# Tuning an antibody Fv against a DUF1798 family protein

The target is a DUF1798 family protein from Bacillaceae. Its binding site is largely helical, with many acidic side chains alongside a patch of aromatic and aliphatic ones.

Target sequence: MADVIQTLTSYLHKENEKALRRLEERLQEEGYEPNFFGEVKPYVDEFYPKKDEWQELCKEWIKEEKPKYIAPNQIDSTEENLNNVVLQSFYTDTKVKRFKQMYQANKYVLESILTYKEKGNESI

Starting Fv: VH: QVQLVQSGAEVKKPGASVKVSCKASGYTFIFYGIHWVRQAPGQGLEWMGRIFPRSGYPKYAPRLQDRVTMTRDTSTSTVYMELSSLRSEDTAVYYCARLETFSEVYWGQGTTVTVSS VL: DVVMTQSPLSLPVTLGQPASISCKSSQSLNHSSGITDLNWFQQRPGQSPRRLIYWASIRDSGVPDRFSGSGSGTDFTLKISRVEAEDVGVYYCMQNRQTPWTFGQGTRLEIK

Here is the predicted structure of the unmutated complex.
């Protein structure tokens, strides 16, 4: 379980970064229109199950291990914001300020979990 | 050509247990959760739970939580659902399914479990 | 648990006529992302269920465009613009907003 949480958290951290880059590229691309069934759906087919598993595992981990400064409501908020960030990154009518706020919130929580797991692995 | 192939029909007595298998093929097994849904004769669909094959972490419907166990074997790409302390009302067709919201949906063929004295 | 209530439970329809099925949830199915966690399934006699609609209104792959879904919050509708013989079966709404996932009671569509 601990190895799976670290793996999925690292994956989601990369997906959060890819989403920001994707939006920035899409905003510069004239005439771009997202293809829901050809582009968006195949992409999120792999993302959604990993996000869902991450959410369930993290909440159980917090319940059992009670890590300092990481709470279940942060996991739920990050799941919601990752969903938003990944989907919205395909669409040029996205409100960029709110997108970046969600991106930063995701980054903070994901990096906090990765840091906690690294310190746990480097115990005295 | 994603396929979910379930084990065959079972006849059980009250108080026994049943274990139904669901073998996945045609996709990367650990990438998607597997759900179990049952349907009593002439009745609607009831979600029993989901297992994540990567972690082995299950989530069960509260009504069944004390009697259901879901496991998987990644080496054979197979999920198992075991229901214990069987009652006549557990008589149903049991489906495994890949039911992720955004992903394409695939159902097993169903496994009939009959509980009779 | 989120309770899903369908109406009607039995729906006799003449071939070529429209059909409409209602589903109401006991709690909002809206996600703050704009997604609505409402699905429609079809089960033909003797077959496994098949998803028709997800996110309240998006047709699944291979589903004919005579099927459409609408609604948000707690009130949802599945419509069939012109019923065909192959549409006979039971239709279920299902929510996946929270566990346990729950289905409506089913609406049996019959040709008559």
């Amino acid at each position: 379980m601990a190895d799976v949480i670290q793996t999925l958290t690292s994956y989601l951290h990369k997906e959060n970064e890819k989403a920001l880059r994707r939006l920035e590229e899409r905003l510069q691309e004239e005439g771009y229109e997202p293809n829901f069934f050809g582009e968006v759906k195949p992409y999120v087919d792999e993302f959604y199950p990993k996000k869902d598993e991450w959410q369930e595992l993290c909440k159980e981990w917090i319940k059992e291990e009670k890590p300092k400064y990481i709470a279940p409501n942060q996991i739920d908020s990050t799941e919601e914001n990752l969903n938003n960030v990944v989907l919205q990154s395909f669409y040029t009518d996205t409100k960029v300020k709110r997108f970046k706020q969600m991106y930063q919130a995701n980054k903070y929580v994901l990096e906090s979990i990765l840091t906690y797991k690294e310190k746990g692995n480097e115990s005295i | 050509q994603v396929q979910l192939v379930q084990s065959g029909a079972e006849v059980k007595k009250p108080g026994a247990s049943v274990k139904v298998s669901c073998k996945a093929s045609g996709y990367t097994f650990i990438f998607y959760g597997i759900h179990w849904v049952r349907q009593a004769p002439g009745q609607g669909l009831e979600w029993m739970g989901r297992i994540f094959p990567r972690s082995g972490y299950p989530k069960y419907a509260p009504r069944l939580q004390d009697r259901v166990t879901m496991t998987r074997d990644t080496s054979t790409s197979t999920v198992y659902m075991e229901l214990s302390s069987l009652r006549s009302e557990d008589t149903a067709v049991y489906y495994c399914a890949r039911l992720e919201t955004f992903s394409e949906v695939y159902w097993g063929q169903g496994t009939t479990v009959t509980v009779s004295s | 648990d989120v309770v899903m209530t369908q109406s009607p439970l039995s729906l006799p329809v003449t071939l070529g006529q429209p059909a409409s099925i209602s589903c109401k949830s006991s709690q909002s199915l809206n996600h703050s992302s704009g997604i609505t966690d409402l699905n429609w399934f079809q089960q033909r006699p003797g077959q496994s269920p098949r998803r028709l609609i997800y996110w309240a209104s998006i047709r699944d792959s291979g589903v004919p465009d005579r099927f459409s879904g609408s609604g948000s919050g707690t009130d949802f509708t599945l419509k069939i613009s012109r019923v065909e013989a192959e549409d006979v079966g039971v239709y279920y709404c299902m929510q996946n907003r929270q566990t346990p996932w729950t289905f409506g009671q089913g609406t049996r569509l019959e040709i008559k």

HC and LC mark residues of the antibody's heavy and light chains, numbered sequentially along each chain. All structures and binding effects described here are computed, not measured in a laboratory.

In the starting model, CDR-H2 faces the target helix bearing D52, E53 and E56. CDR-H3 lies along the target from K41 to P49, CDR-L2 covers target F36 and F37, and CDR-L1 meets target E80, N83 and L87.

## HC F102L

Were the binder to carry HC F102L, how would it fare relative to the starting Fv, our initial parent sequence? Worse, the prediction says.

In CDR-H3, HC F102 rests against target F36, K41, V44 and Y48 and makes a backbone hydrogen bond to K41. With leucine, the complex cannot be modelled reliably. Leucine is also hydrophobic, so that property alone seems insufficient here.

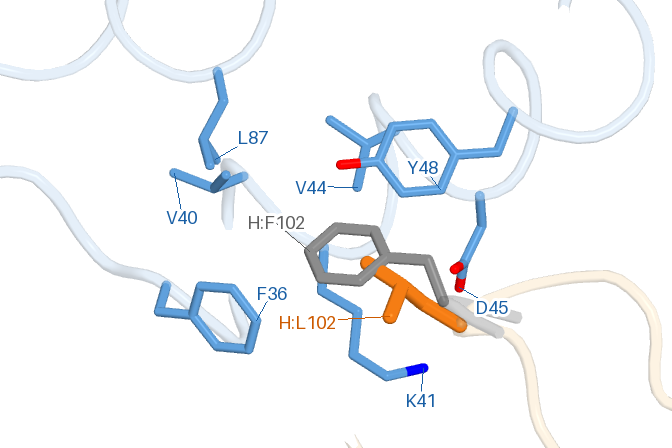
HC F102L, with the old side chain in gray, the new one in orange, and target residues including F36, K41, V44 and Y48 in blue. Here and below, any dashes link polar atoms that lie close in one sampled model; the description keeps to bonds found in a majority of the models.

## HC F31S

Would swapping the parent sequence for the HC F31S variant improve our hit? Yes, an improvement is predicted.

Both side chains at this CDR-H1 position only graze target P49, and elsewhere LC S33 loses its packing against target N84. These contacts do not explain the gain. HC F31S is carried forward.

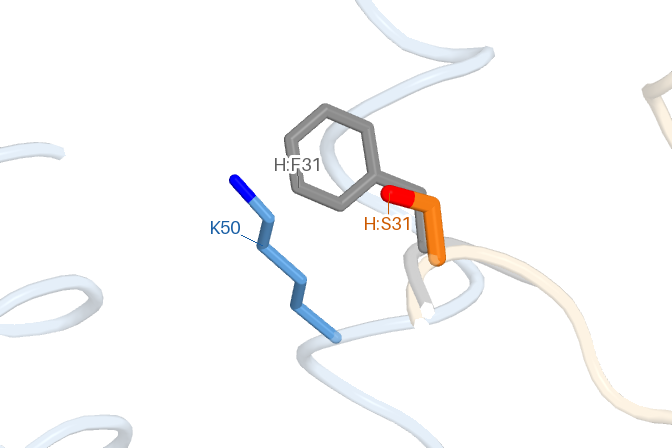
HC F31S, shown with target K50.

## HC R50H

Relative to the parent sequence, would HC R50H be expected to raise or lower binding? Lower it, most likely, and by a lot.

HC R50 in CDR-H2 forms a salt bridge with target E56, while the variant has no dependable bound model. Histidine is shorter and mostly uncharged at neutral pH, so it probably lacks both the reach and the charge for that pairing.

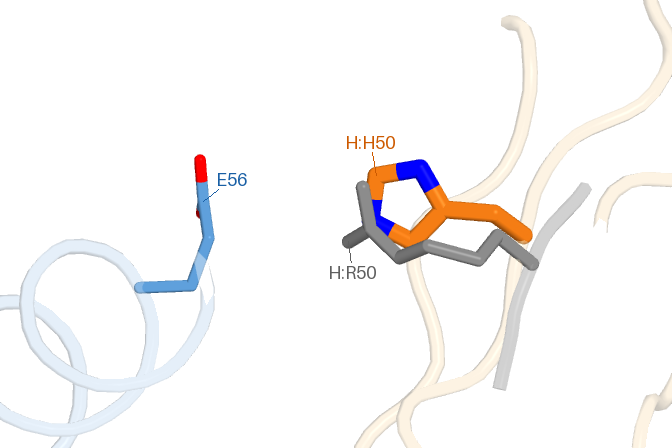
HC R50H, shown with target E56.

## HC R54T

How would you characterise the impact of HC R54T on the bound state? The modelled complex is strongly destabilised.

This CDR-H2 arginine does two jobs, pairing with the charge of target E53 and lying against target V4 and L8. The variant's placement is uncertain, but a short, neutral threonine seems unable to do either well. Removing a positive charge near target K50 apparently does not compensate.

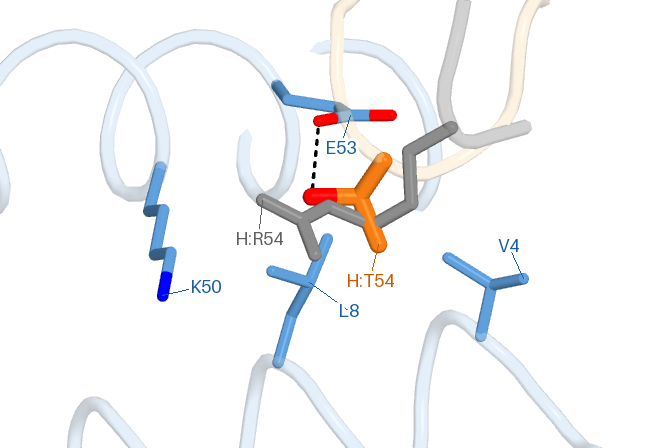
HC R54T with target V4, L8, K50 and E53.

## HC F52R

Is HC F52R harmful or helpful to the complex? It is predicted to be very harmful.

The ring of HC F52, in CDR-H2, lies across target D52, E53 and E56. Arginine might look a natural partner for these acids, yet no convincing bound arrangement emerges. Acidic residues also have nonpolar carbons, and the surface they form here may suit a flat ring better than a flexible cation.

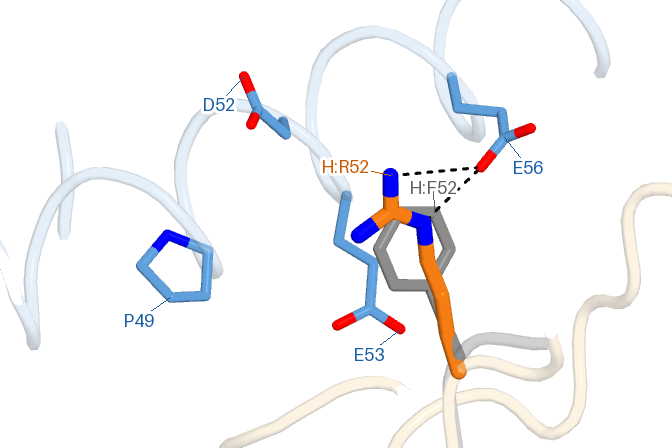
HC F52R with target P49, D52, E53 and E56.

## HC F102D

Were the binder to carry HC F102D, how would it compare with the parent sequence? It is expected to fare far worse.

The CDR-H3 phenylalanine touches target F36, K41, V44, D45 and Y48, whereas the variant's contacts cannot be assigned. Aspartate would plausibly put a negative charge in a partly nonpolar spot beside target D45, at a cost that outweighs any attraction to K41.

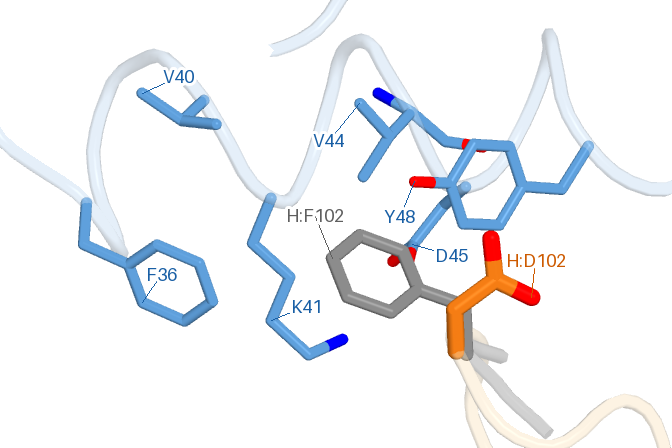
HC F102D with target residues including K41, V44, D45 and Y48.

## HC Y57W

Would moving to the HC Y57W variant improve our hit? No, it is a predicted setback.

Tyrosine at this CDR-H2 position leans on target E56, L57 and E60. Tryptophan keeps L57 and E60 but loses E56, which suggests that the larger ring fits this helix face less closely.

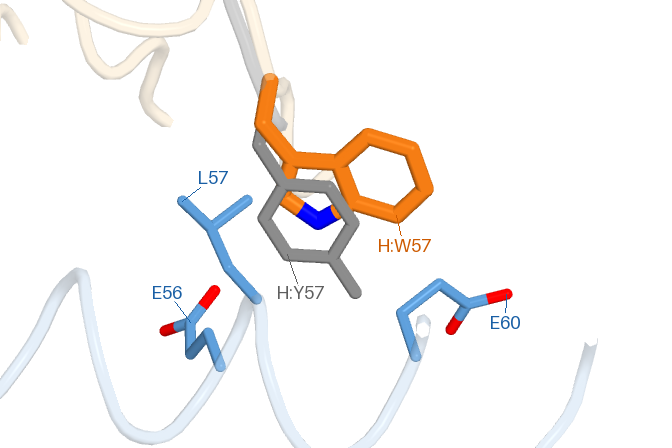
HC Y57W with target E56, L57 and E60.

## HC S103H

Should we expect HC S103H to raise or lower binding? The prediction is a steep drop.

HC S103 in CDR-H3 hydrogen-bonds to target D45. The histidine variant gives no trustworthy picture of the interface, but its ring may be too bulky for a place where serine can sit close to the carboxylate.

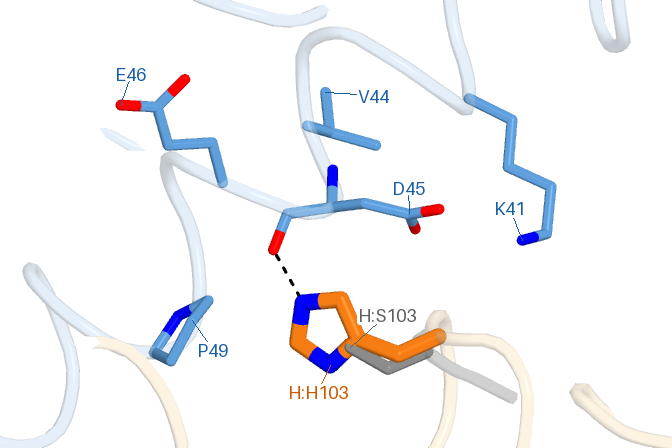
HC S103H with target K41, V44, D45, E46 and P49.

## HC F52I

What does HC F52I do to the bound state? It greatly destabilises the computed complex.

Isoleucine keeps this CDR-H2 position hydrophobic, yet the binding arrangement again becomes uncertain. With both arginine and isoleucine faring badly, the likely need is the broad, flat face that phenylalanine presents to target D52, E53 and E56.

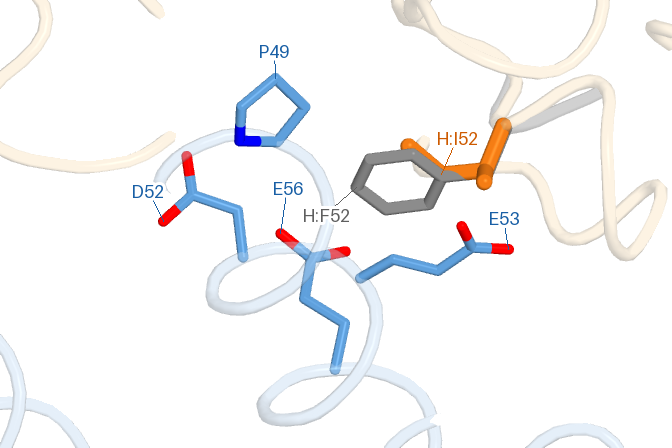
HC F52I laid onto the earlier design's pose, with target P49, D52, E53 and E56.

## HC S55V

Does HC S55V harm or help the complex? It is predicted to do considerable harm.

HC S55 in CDR-H2 nestles against target V4 and L57 and makes side-chain and backbone hydrogen bonds to target E53. The variant cannot be placed with confidence. Valine lacks the hydroxyl and adds bulk, so it probably sacrifices a hydrogen bond while crowding its neighbours.

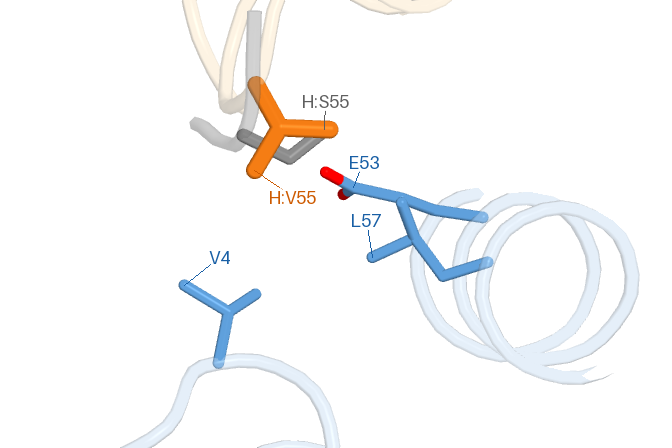
HC S55V with target V4, E53 and L57.

## LC G34R

Were the binder to carry LC G34R, how would it fare relative to the parent sequence? Better, according to the prediction.

Glycine at this CDR-L1 position has no consistent contact with the target. Arginine reaches a target loop, lying against Y91 and forming a salt bridge with D93.

Elsewhere, HC K59 gains a salt bridge to target E56, and LC S32 and LC S33 gain hydrogen bonds to target N83 and N84, respectively. LC H31 loses its packing against target E80 and N83. The new loop contacts plausibly drive the gain, perhaps helped by these shifts. LC G34R joins HC F31S in the parent sequence.

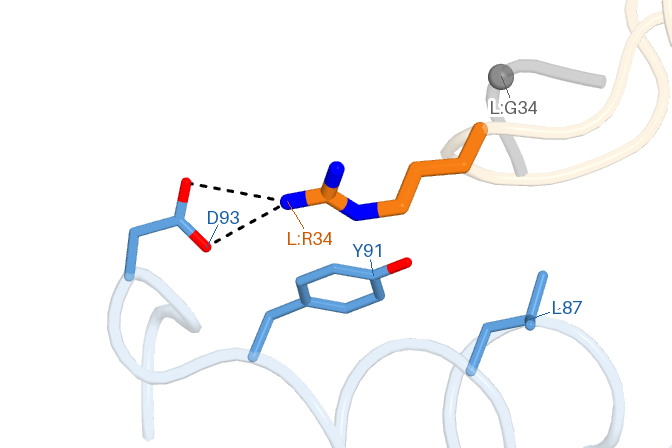
LC G34R with target L87, Y91 and D93.

## LC H31R

Would trading the parent sequence for the LC H31R variant improve our hit? No, the computed result is a setback.

This CDR-L1 replacement turns a hydrogen bond with target E79 into a salt bridge. However, LC R97 loses its salt bridge to target E80, and LC S32 switches its hydrogen bond from target N83 to N84. The new charge pair may not repay the disturbance around it.

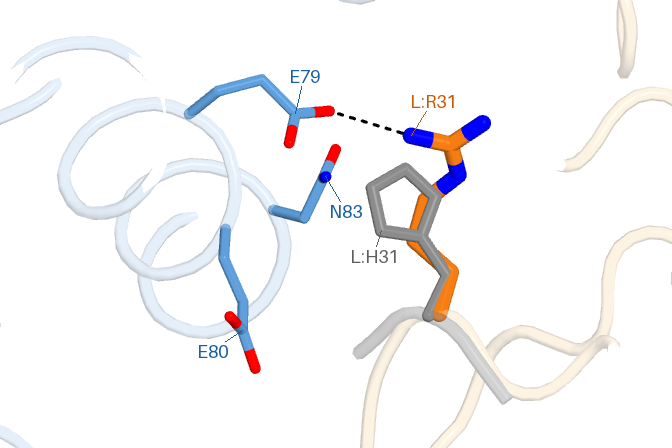
LC H31R with target E79, E80 and N83.

## HC E100I

Would HC E100I be expected to raise or lower binding? Lower it, most likely.

HC E100 in CDR-H3 touches target P49 and sits near the like charge of target D52. Isoleucine keeps the contact and removes the repulsion, but HC S103 loses its hydrogen bond to the backbone of target D45, and the bridge from LC R97 to target E80 disappears. Glutamate may help hold the loop in a useful shape.

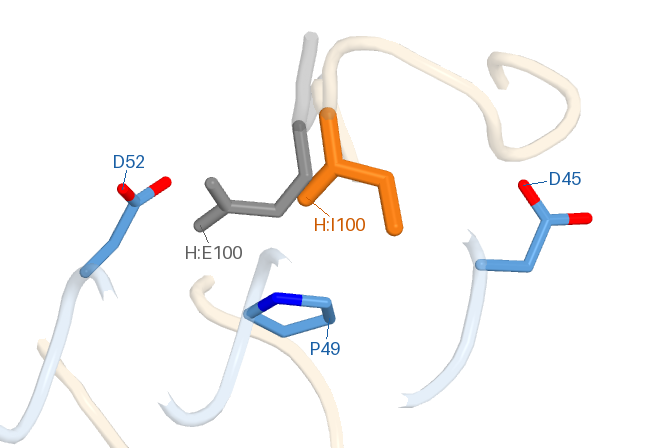
HC E100I with target D45, P49 and D52.

## HC F102T

How would you describe the effect of HC F102T on the bound state? The modelled complex is stabilised.

Threonine gives up much of the ring's packing, notably against target F36, but keeps the backbone hydrogen bond to target K41 and the contact with V44. It adds a hydrogen bond to target D45, and neighbouring HC S103 gains a backbone bond to the same residue. These polar links from CDR-H3 appear to outweigh both the lost packing and a lost bridge between LC R97 and target E80. HC F102T is carried forward.

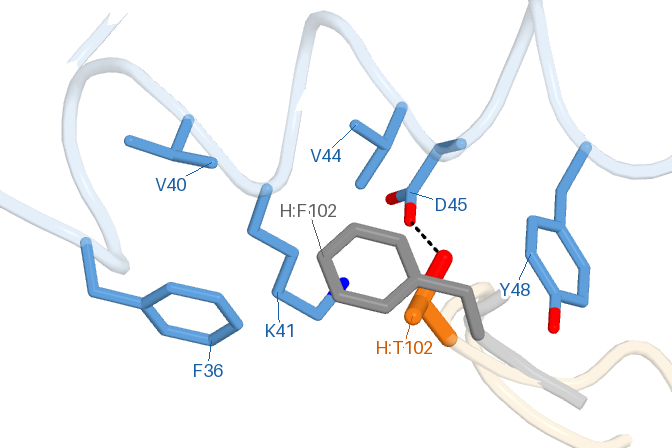
HC F102T with target residues including F36, K41, V44, D45 and Y48.

## LC I35S

Is LC I35S harmful or helpful to the complex? Helpful, by prediction.

Isoleucine in CDR-L1 contacts target Y48, N83 and L87. Serine trades that packing for a hydrogen bond to N83, while LC S32 settles against target N84. A small hydroxyl side chain may suit these amides better and let the loop approach them. LC I35S enters the parent sequence.

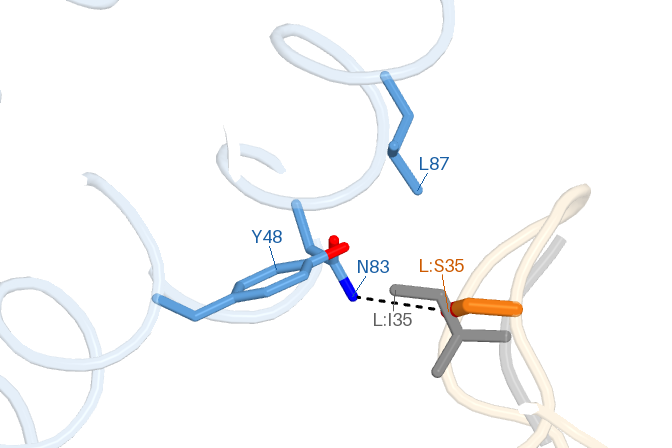
LC I35S with target Y48, N83 and L87.

## HC T102L

Were the binder to carry HC T102L, how would it fare? It is expected to do worse than the parent sequence.

Leucine retains the backbone hydrogen bond to target K41 and lies against K41, V44 and Y48, while LC I58 gains contact with target F36. But the hydrogen bond to target D45 goes, as does the packing of HC S103 against it. Engaging D45 seems to matter more than extra nonpolar contact, and threonine stays.

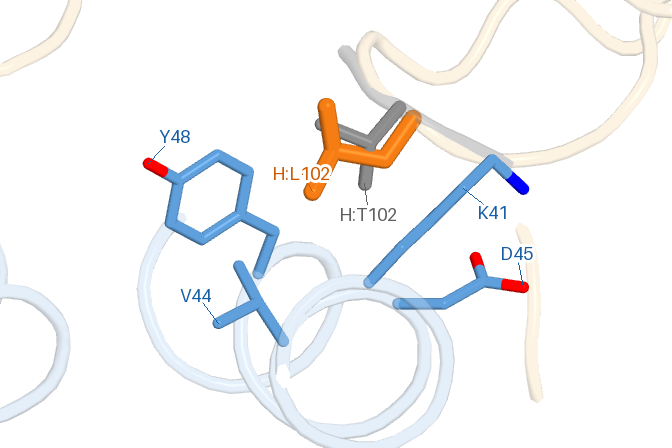
HC T102L with target K41, V44, D45 and Y48.

## HC F31S + HC F102T + LC G34R + LC I35S

The best design overall carries these four replacements. It is predicted to bind far better than the starting Fv, and its interface is modelled with confidence.

Final Fv: VH: QVQLVQSGAEVKKPGASVKVSCKASGYTFISYGIHWVRQAPGQGLEWMGRIFPRSGYPKYAPRLQDRVTMTRDTSTSTVYMELSSLRSEDTAVYYCARLETTSEVYWGQGTTVTVSS VL: DVVMTQSPLSLPVTLGQPASISCKSSQSLNHSSRSTDLNWFQQRPGQSPRRLIYWASIRDSGVPDRFSGSGSGTDFTLKISRVEAEDVGVYYCMQNRQTPWTFGQGTRLEIK

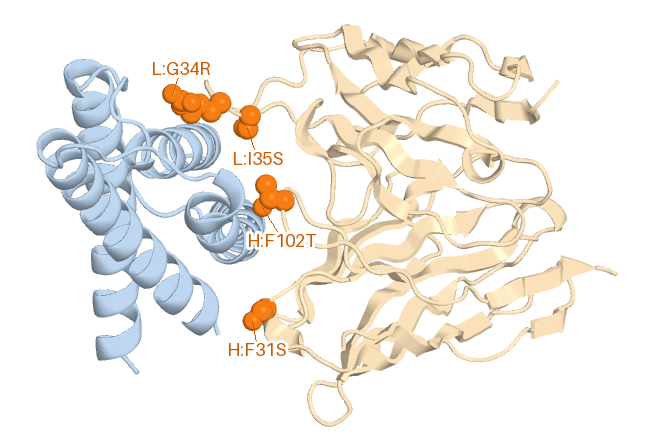
The whole final complex, with the target in pale blue, the binder in pale orange and the side chains that differ from the start as orange spheres.

What, then, does this target want? Along its acidic helix, the predictions favor arginines at HC 50 and HC 54 to pair with target E56 and E53, a flat phenylalanine at HC 52, a small serine at HC 55 and tyrosine at HC 57. In CDR-H3 they favor small hydroxyl residues at HC 102 and HC 103 to engage target D45, with glutamate retained at HC 100.

In CDR-L1, they favor a long cation at LC 34 to reach target Y91 and D93, serine at LC 35 to bond with target N83, and histidine at LC 31. Serine is also preferred to phenylalanine at HC 31, for reasons that remain unclear.

The predictions argue against shortening the CDR-H2 arginines, removing the ring at HC 52, enlarging HC 55, HC 57 or HC 103, and placing leucine or aspartate at HC 102. Although the site is acidic, added positive charge appears to help only where it reaches a partner without displacing better contacts.